Substitutions in an antibody designed against Caur_2542

The target is Caur_2542, a UPF0173 metal-dependent hydrolase from Chloroflexus aurantiacus: MATLGRNVTITLIGHGTFHLTTPEGRNILIDAWVDGNPVCPEPWKARVRENLAAIFVTHGHFDHIADLVDLARETGATVVCQYDMVPYLEGEGIPAAQLVGFNKGGTVTVADVRATMTTAHHSSTIYENGQIINLGTAAGYVLRFSNGFTVYHTGDTCVTMDMQIIGELYRPDLVILPIGDHFTMDPRQAAYALKLIGAKYAIPEHYGTFPILTGTPEALIEHCREFGVTTEVIALKPGESVS

The starting binder is an antibody Fv: VH: EVQLVQSGAEVKKPGESLRISCKGSGYSFTDYYMHWVRQAPGQGLEWMGGINPRGGSTGYNQKFQGRVTISADKSISTAYLQWSSLKASDTAMYYCAKLGYDFRGPFYFDYWGQGTLVTVSS VL: AIQLTQSPSSLSASVGDRVTITCSATQKVSWMHWYLQKPGQSPQLLIYLGSNRASGVPDRFSGSGSGTDFTLKISRVEAEDVGVYYCMQAWRYPYTFGQGTKVEIK

Predicted structure:
């Protein structure tokens, strides 16, 4: 198991949902598929609620927001999301005082985290009462912690040259990125994304939860060798942490 | 056209073993979970468990854990439900059902097999 | 396990009647699915994700509800609507069905 050594703990809750403890001991969640998530370990359903300061939302698909409204109302956590999601979430019962909406290229500070919203190339919709509701465009985040440790969460996306710009501007230490194929990057595309970004560590996500998501960490590692990528792949199981 | 075709009716005695089958066609068999649902005579539907046919991982209703084995042979697009020792209480119609999914919401059974009647009597 | 209770357990309707079937869950579920089992047939998907009609399902069928309480409605019953209607949740293991509502057409 790799050691980050930077007082940041990263736990895969399942699929695309991550829990992080910051250097100042604050708890944050990236996306919110917990209670209904078939791969989320039972103890973590309670633990994600404990002293939760913020929830960062990448986009509006079910497998990323299914438990968002409940978690936000139960915990009082600040919900950080793309601006156009705010009216929808307020209408669903999240108090306006808990909502922080912004957009690509902007930076907000929530808890001890400076979060810059990045591009991601993916749809962002919810299906409700026979209608498709547009929740804006999908997003990624560069999270800069108080001690300078920097995490780039790409969100659901294809590989894109924007990743090179993000790598150069922010020099992320660790990247969280999808490898599942079908709806996101496959492992070969993700290995190329790591080449563009240049981070020291990578945590793959968004694979295996559905049978159609065929990508594996082993295939990612193999393609990293293909491209000469030296990024260390940390394949977490649900409930497993690295710190 | 998605089709789930099950093996034929079975008449067995208590204590005998049995394996019934469900062959999927018209879709990528390994891309979707396959589940088994039981219906005792004159009764409602009861979920038994399911399998990820790509890797073979299974999940069971606790009521049936240890009573049945769910398996799949992806090379012939076929799922199986198997008993090592049947009881009279296993008399029921058994359906296979393909688990559909939509990224907007949770799982639902979009296609069902025709059913396999299993009769267990002395 | 999440228990689902349907009401009524059975009903008899004339062609053209409005029919309402309810499904109550013992815990919150985000969406409910509905199946119809016609006499002598396998169950077939009717409504998925609370309100979406499956392919080929006529618009006289509608689903609604949230939380613990869900409803299936048939605006004008037809003779072919005879059978047993089941609600189902796959929000958490074990997946569960309601006990069924038998609909007879007179």
């Amino acid at each position: 198991m790799a050691t980050l050594g930077r007082n940041v703990t990263i736990t895969l809750i399942g699929h695309g949902t991550f829990h992080l403890t910051t250097p100042e001991g604050r708890n944050i969640l990236i996306d919110a598929w917990v209670d209904g998530n078939p791969v989320c370990p039972e103890p973590w359903k309670a633990r994600v609620r404990e002293n939760l300061a913020a929830i960062f939302v990448t986009h509006g698909h079910f497998d990323h927001i299914a438990d968002l409204v409940d978690l936000a109302r139960e915990t009082g956590a600040t919900v950080v999301c793309q601006y156009d999601m705010v009216p929808y979430l307020e209408g669903e019962g999240i108090p306006a005082a808990q909502l922080v909406g912004f957009n690509k290229g902007g930076t907000v500070t929530v808890a001890d985290v400076r979060a810059t919203m990045t591009t991601a190339h993916h749809s962002s919709t919810i299906y409700e009462n026979g209608q498709i509701i547009n929740l804006g465009t999908a997003a990624g985040y560069v999270l800069r912690f108080s001690n300078g440790f920097t995490v780039y969460h790409t969100g659901d996306t294809c590989v894109t040259m924007d990743m090179q710009i993000i790598g150069e501007l922010y020099r992320p230490d660790l990247v969280i990125l999808p490898i599942g194929d079908h709806f996101t990057m496959d492992p070969r595309q993700a290995a190329y994304a790591l080449k563009l970004i240049g981070a020291k560590y990578a945590i793959p996500e968004h694979y295996g939860t559905f049978p159609i998501l065929t990508g594996t960490p082993e295939a990612l590692i193999e393609h990293c060798r293909e491209f000469g990528v030296t990024t260390e792949v940390i394949a977490l199981k649900p409930g497993e942490s690295v710190s | 056209e998605v089709q789930l075709v099950q093996s034929g009716a079975e008449v067995k005695k208590p204590g005998e073993s049995l394996r019934i089958s469900c062959k999927g066609s018209g879709y990528s068999f390994t891309d979707y979970y396959m589940h088994w649902v039981r219906q005792a005579p004159g009764q409602g539907l009861e979920w038994m468990g399911g399998i990820n046919p790509r890797g073979g991982s299974t999940g069971y209703n606790q009521k049936f854990q240890g009573r049945v084995t769910i398996s799949a042979d992806k090379s012939i697009s076929t799922a199986y439900l198997q008993w090592s020792s049947l009881k009279a209480s296993d008399t029921a119609m058994y359906y296979c059902a393909k688990l559909g999914y939509d990224f907007r919401g949770p799982f639902y059974f979009d296609y069902w097999g025709q059913g396999t009647l299993v009769t267990v009597s002395s | 396990a999440i228990q689902l209770t349907q009401s009524p357990s059975s009903l008899s309707a004339s062609v053209g009647d409005r029919v309402t079937i309810t499904c109550s869950a013992t815990q919150k579920v985000s969406w409910m699915h509905w199946y119809l089992q016609k006499p002598g047939q396998s169950p077939q998907l009717l409504i998925y994700l609370g309100s979406n009609r499956a392919s080929g399902v006529p618009d006289r069928f509608s689903g609604s509800g949230s939380g613990t309480d869900f409803t299936l409605k048939i605006s004008r019953v037809e003779a072919e609507d005879v059978g047993v209607y089941y609600c189902m949740q796959a929000w958490r293991y074990p997946y569960t069905f309601g006990q069924g509502t038998k609909v007879e057409i007179k």

The site is mostly target loops, including hydrophobic Phe62, Phe210, Pro211 and Ile212, along with Tyr127 on a strand and acidic Glu42, Asp67 and Asp70 on helices. Numbering runs sequentially along each chain, not by an antibody scheme. All structures and outcomes here come from computation, not experiment. Each trial modifies the best design so far, called the incumbent.

1. Weaker or stronger: the binder with heavy-chain Thr30Met/Arg104Leu? Thr30 grazes target Pro211, while Arg104, in CDR-H3, rests against target Tyr127. Result: neither, by prediction, so the incumbent stays. Leu104 keeps Tyr127 and adds target Ile132, but heavy-chain Pro106 leaves target Phe62. Contact with the tyrosine ring may need only an aliphatic stretch, which both arginine and leucine offer.

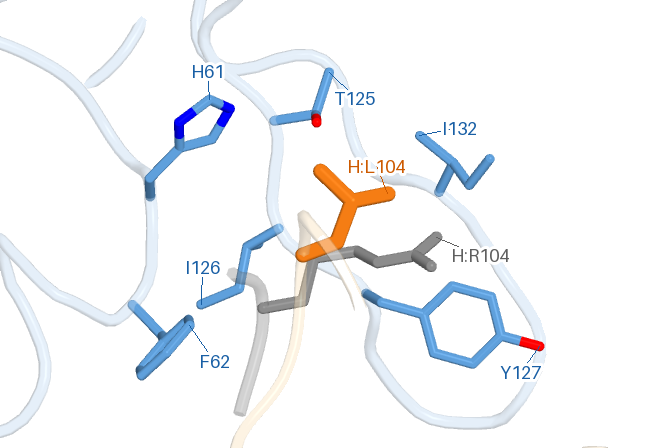
Heavy-chain Arg104Leu, old side chain gray and new orange, with target residues including Tyr127 and Ile132 in blue. In every panel, a dashed line is a polar contact in that particular model; the description keeps to bonds found in a majority of the models.

2. Would heavy-chain Arg54Ser/Lys98Arg strengthen the binder's grip? Arg54, in CDR-H2, hydrogen-bonds to the target's Pro211 backbone and touches its Thr214; Lys98 has no steady contact. Result: no, the predicted grip weakens, and both are dropped. Neither new residue engages the target. Losing arginine's reach is a plausible cost in this pose, though the substitutions are not separated.

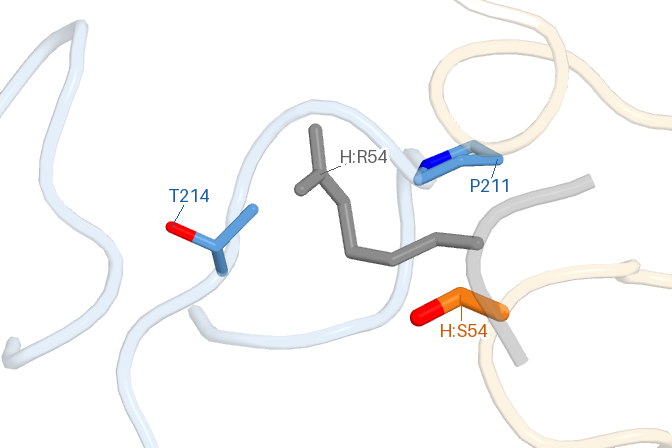
Heavy-chain Arg54Ser near target Pro211 and Thr214.

3. Can I order light-chain Ser55Thr without worrying about losing binding? This CDR-L2 serine makes no lasting target contact. Result: yes, predicted binding holds steady, and the incumbent stays. Thr55 also sits off the interface. Nearby light-chain residues gain contacts with target Tyr127, perhaps offset by heavy-chain losses at target Ile212 and Phe62.

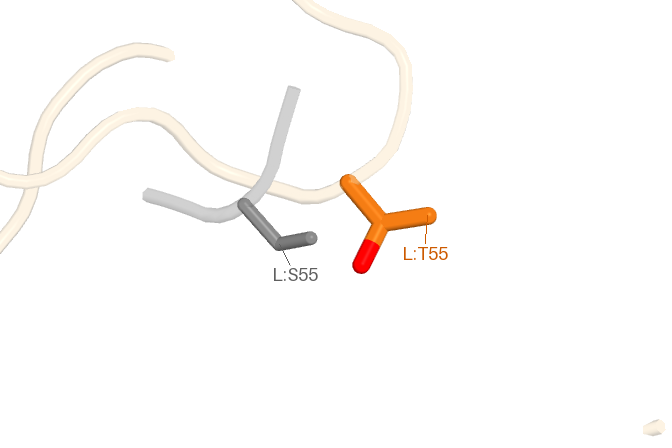
Light-chain Ser55Thr, with no target residue close enough to draw.

4. Weaker or stronger: heavy-chain Gly59Asn with light-chain Ser30Lys? Neither original residue, in CDR-H2 and CDR-L1 respectively, holds the target. Result: stronger in the model, and this becomes the incumbent. Asn59 hydrogen-bonds to the backbone of target Pro38, and Lys30 forms a salt bridge with target Glu128. Longer polar side chains apparently reach partners the small ones cannot, though either could account for the gain.

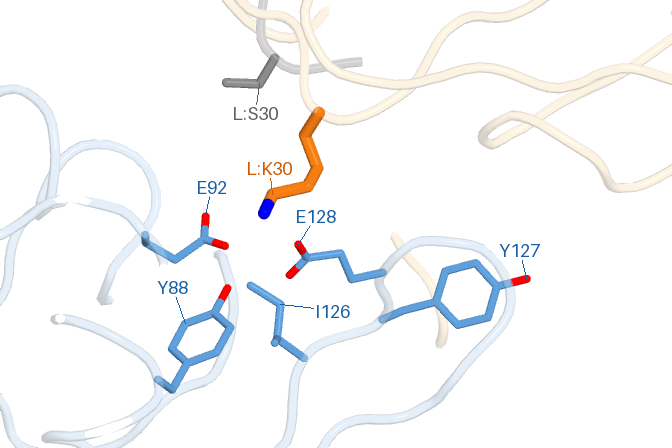
Light-chain Ser30Lys near target Tyr127 and Glu128.

5. Would heavy-chain Phe103Met/Pro106Phe with light-chain Tyr93Val tighten the grip? Phe103 has no steady partner, Pro106 meets target Phe62, and Tyr93, in CDR-L3, covers target Gly36 and Pro38. Result: no, predicted binding weakens, and the incumbent stays. Met103 reaches target Phe183, Phe106 adds target Tyr127, and Val93 makes a backbone hydrogen bond with target Asp35. However, both Val93 and heavy-chain Asn59 lose Pro38, which may outweigh those gains.

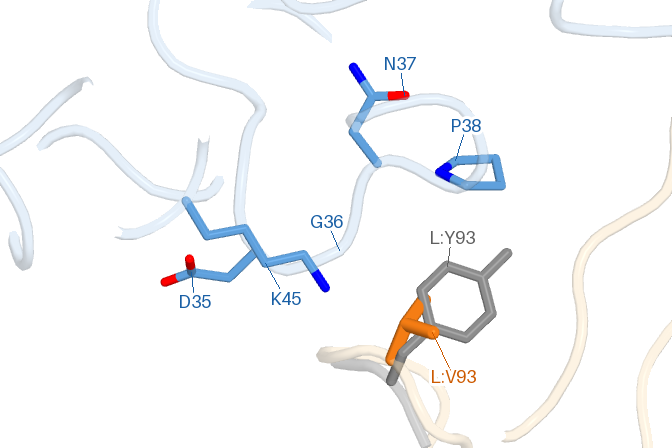
Light-chain Tyr93Val beside target Asp35, Gly36 and Pro38.

6. Can I order heavy-chain Thr30Trp/Arg54Phe/Pro106Leu with light-chain Asn52Val without losing binding? On the target, Thr30 skims Pro211, Arg54 bonds to its backbone, Pro106 touches Phe62, and Asn52 hydrogen-bonds to Tyr127. Result: no, binding is expected to drop, so none is kept. Leu106 nestles among target Trp33, Phe62 and Phe210, but the pose shifts and the hydrogen bonds from Arg54, Asn52 and heavy-chain Asn59 vanish. The extra hydrophobic contact seems not to repay them.

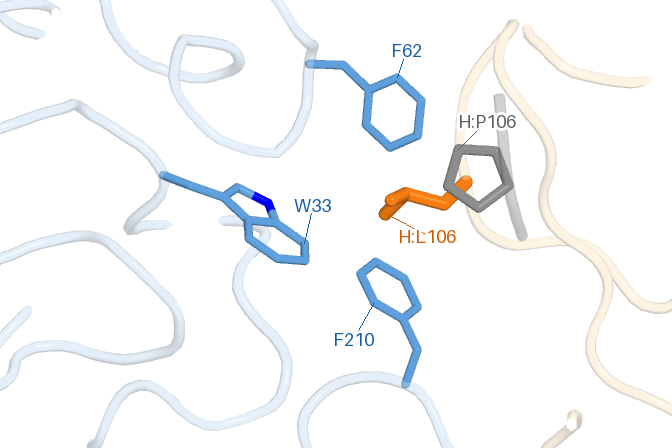
Heavy-chain Pro106Leu among target Trp33, Phe62 and Phe210.

7. Weaker or stronger: heavy-chain Arg54Ser/Ser57Glu/Lys98Arg with light-chain Ser55Thr? Of these, only Arg54 engages the target, at Pro211 and Thr214. Result: slightly stronger by prediction, and all four carry forward. No new side chain makes a firm contact, but the pose shifts. Light-chain Lys28 gains a salt bridge with target Asp70 and heavy-chain Phe103 meets target Tyr127, while trial 4's hydrogen bond and salt bridge disappear. The new seating may explain why substitutions that hurt in trial 2 are tolerated here.

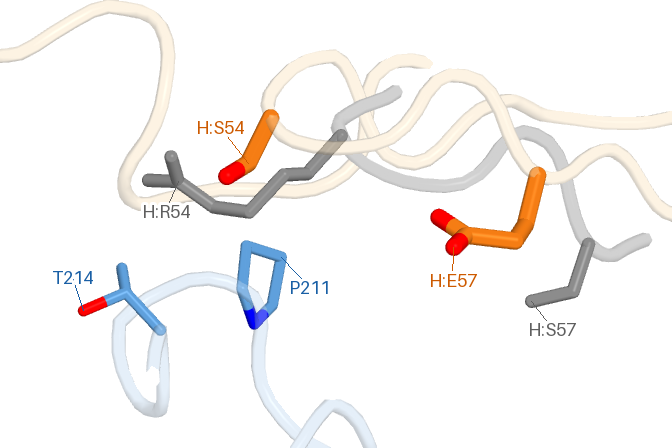
Heavy-chain Arg54Ser/Ser57Glu with target Pro211 and Thr214.

8. Would heavy-chain Ser54Asn/Glu57Asp strengthen the grip? Ser54 only brushes target Pro211 and Thr214, and Glu57 has no partner. Result: no, modelled binding stays roughly where it was, and the incumbent stands. Asn54 restores the hydrogen bond to the Pro211 backbone, which suggests that this bond is worth little in the new pose.

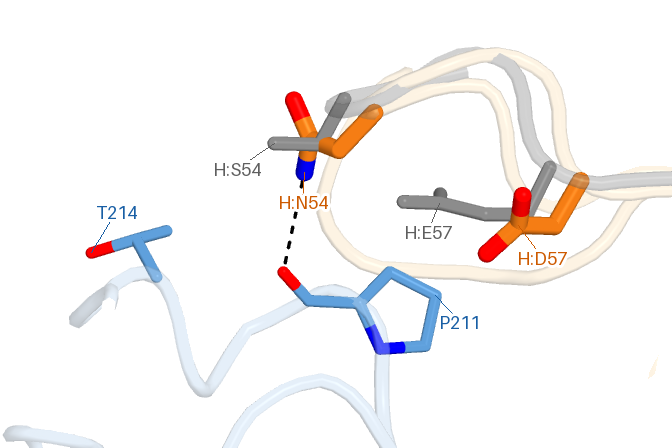
Heavy-chain Ser54Asn/Glu57Asp with target Pro211 and Thr214.

9. Can I order heavy-chain Ser54Tyr/Glu57Asp without sacrificing binding? Again, Ser54 grazes target Pro211 and Thr214 while Glu57 is free. Result: yes, binding is expected to hold, though the incumbent stays. Tyr54 leans on Thr214 and Asp57 remains unengaged, while light-chain Trp91 loses target Ala66. Gains and losses may cancel.

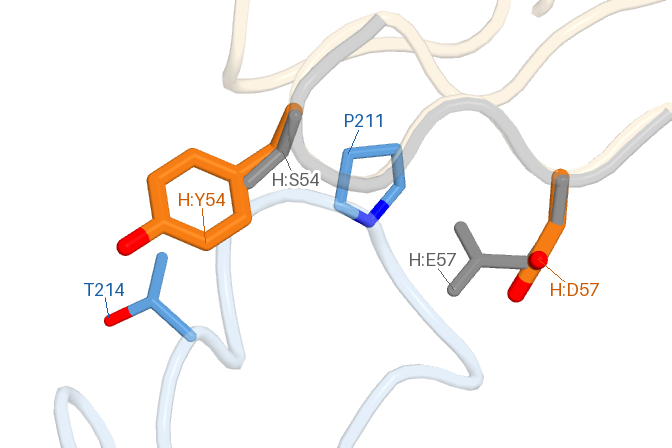
Heavy-chain Ser54Tyr/Glu57Asp near target Pro211 and Thr214.

10. Weaker or stronger: the binder with heavy-chain Gly55Ser? This CDR-H2 glycine has no stable target contact. Result: stronger, as computed, making this the incumbent. Ser55 has no contact either, although light-chain Lys30 gains a hydrogen bond to the target's Ala66 backbone. Serine might restrain a flexible loop, but the contacts do not clearly explain the gain.

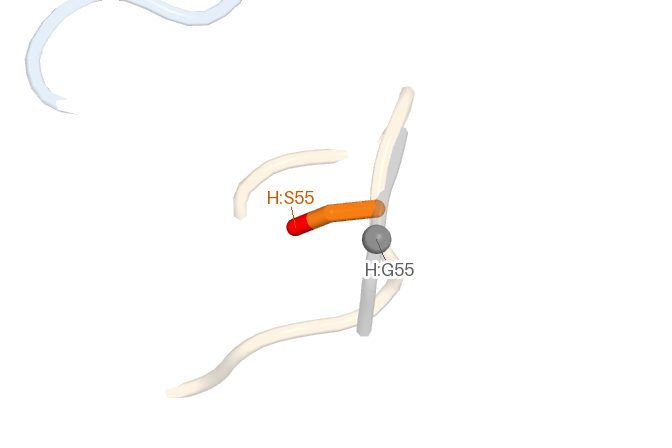
Heavy-chain Gly55Ser, with no target residue near enough to show.

11. Would light-chain Tyr93Met improve the grip? Tyr93 lies against target Pro38. Result: no, predicted binding is about the same, and tyrosine stays. Met93 only skims target Pro38 and Glu42, and the bond from light-chain Lys30 to target Ala66 goes. Neither that bond nor the tyrosine ring appears essential.

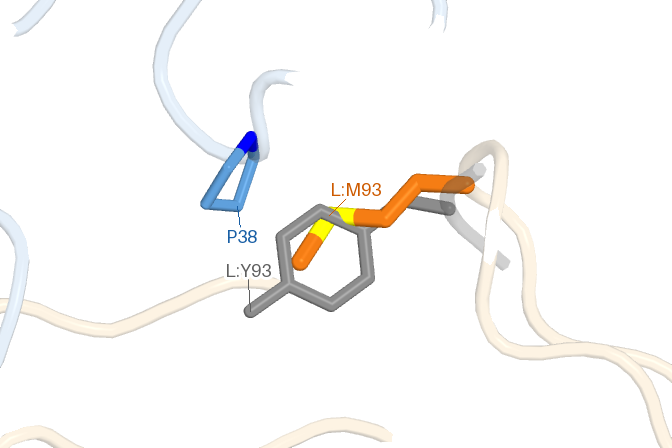
Light-chain Tyr93Met beside target Pro38.

12. Can I order heavy-chain Ser54Tyr alone without losing binding? Ser54 still sits at the fringe of target Pro211 and Thr214. Result: yes, modelled binding holds level, and the incumbent remains. Tyr54 settles against Thr214 and other contacts are unchanged, so covering this small polar residue apparently adds little.

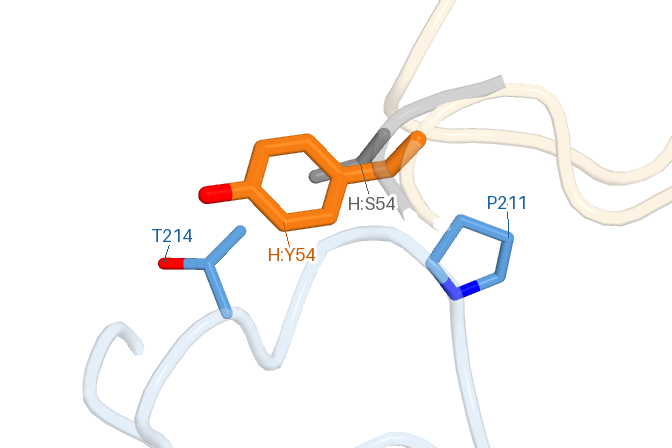
Heavy-chain Ser54Tyr near target Pro211 and Thr214.

13. Weaker or stronger: heavy-chain Ser28Thr/Ser54Tyr/Glu57Asp? Ser28, in CDR-H1, and Glu57 lack steady partners; Ser54 brushes target Pro211 and Thr214. Result: neither, in the prediction, so none is kept. Tyr54 again meets Thr214. Light-chain Asn52 bonds to target Tyr127 and light-chain Arg92 pairs with target Asp35, but losses, including heavy-chain Phe103's contact with Tyr127, may balance them.

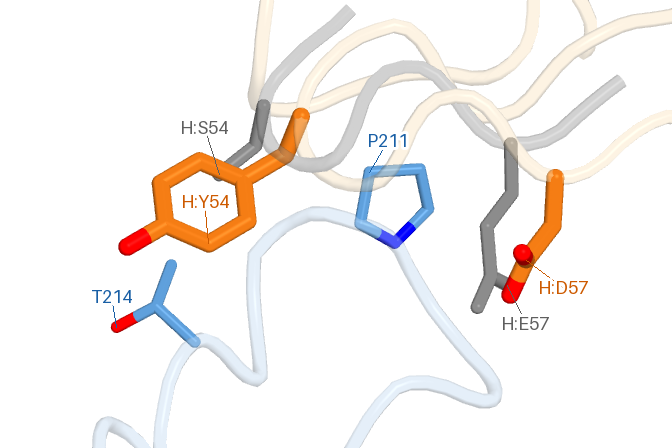
Heavy-chain Ser54Tyr/Glu57Asp with target Pro211 and Thr214.

14. Would heavy-chain Ser54Tyr/Glu57Asp strengthen the grip with Ser55 now alongside? Ser54 lightly touches target Pro211 and Thr214, and Glu57 is unengaged. Result: no, computed binding hardly moves, and the incumbent stays. Tyr54 contacts Thr214 and heavy-chain Pro53 meets Pro211, again suggesting that extra contact here brings little.

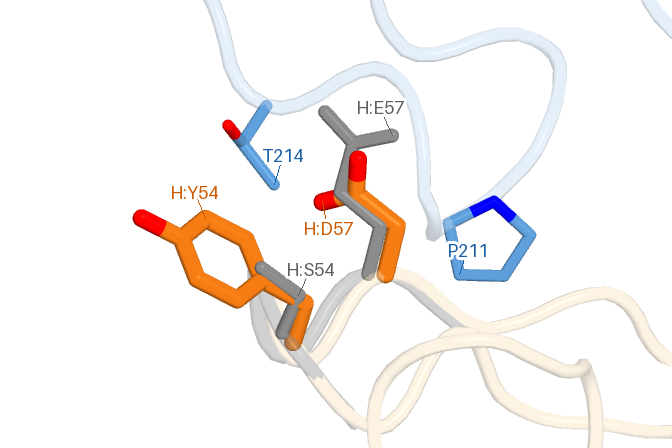
Heavy-chain Ser54Tyr/Glu57Asp beside target Pro211 and Thr214.

The best design comes from trial 10 and is predicted, with a confidently modelled interface, to bind far better than the start. It carries heavy-chain Arg54Ser/Gly55Ser/Ser57Glu/Gly59Asn/Lys98Arg and light-chain Ser30Lys/Ser55Thr.

Its sequence is: VH: EVQLVQSGAEVKKPGESLRISCKGSGYSFTDYYMHWVRQAPGQGLEWMGGINPSSGETNYNQKFQGRVTISADKSISTAYLQWSSLKASDTAMYYCARLGYDFRGPFYFDYWGQGTLVTVSS VL: AIQLTQSPSSLSASVGDRVTITCSATQKVKWMHWYLQKPGQSPQLLIYLGSNRATGVPDRFSGSGSGTDFTLKISRVEAEDVGVYYCMQAWRYPYTFGQGTKVEIK

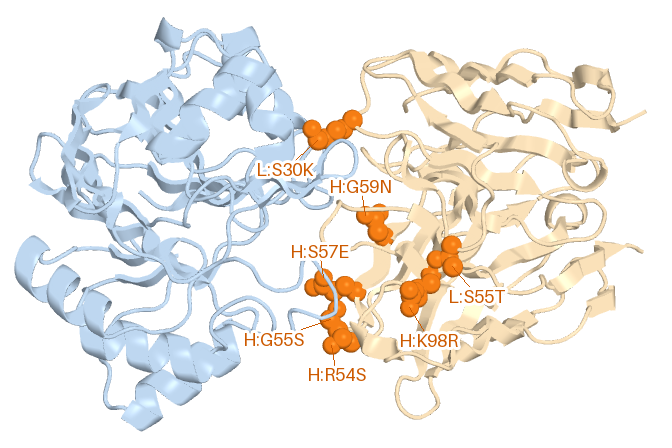
The final complex, target pale blue and binder pale orange, with side chains that differ from the start as orange spheres.

The predictions favor ring-bearing side chains over the target's hydrophobic patches: heavy-chain Tyr33 on Pro211 (also bonding to the Thr209 backbone), Tyr101 and Phe107 on Phe210, Pro106 on Phe62, and Phe103 on Tyr127. On the acidic side, light-chain Trp91 spans target Asp35, Gly36, Ala66 and Asp67, while positively charged light-chain Lys28 and Arg92 pair with target Asp70 and Glu42.

They also favor serine over glycine at heavy-chain 55, the only gain traced to one substitution, and heavy-chain Asn59 together with light-chain Lys30. In the final pose, enlarging heavy-chain Ser54 brings no predicted benefit. The changes to avoid are bundles of hydrophobic substitutions that replace heavy-chain Pro106 and, in the starting pose, heavy-chain Arg54Ser/Lys98Arg on its own.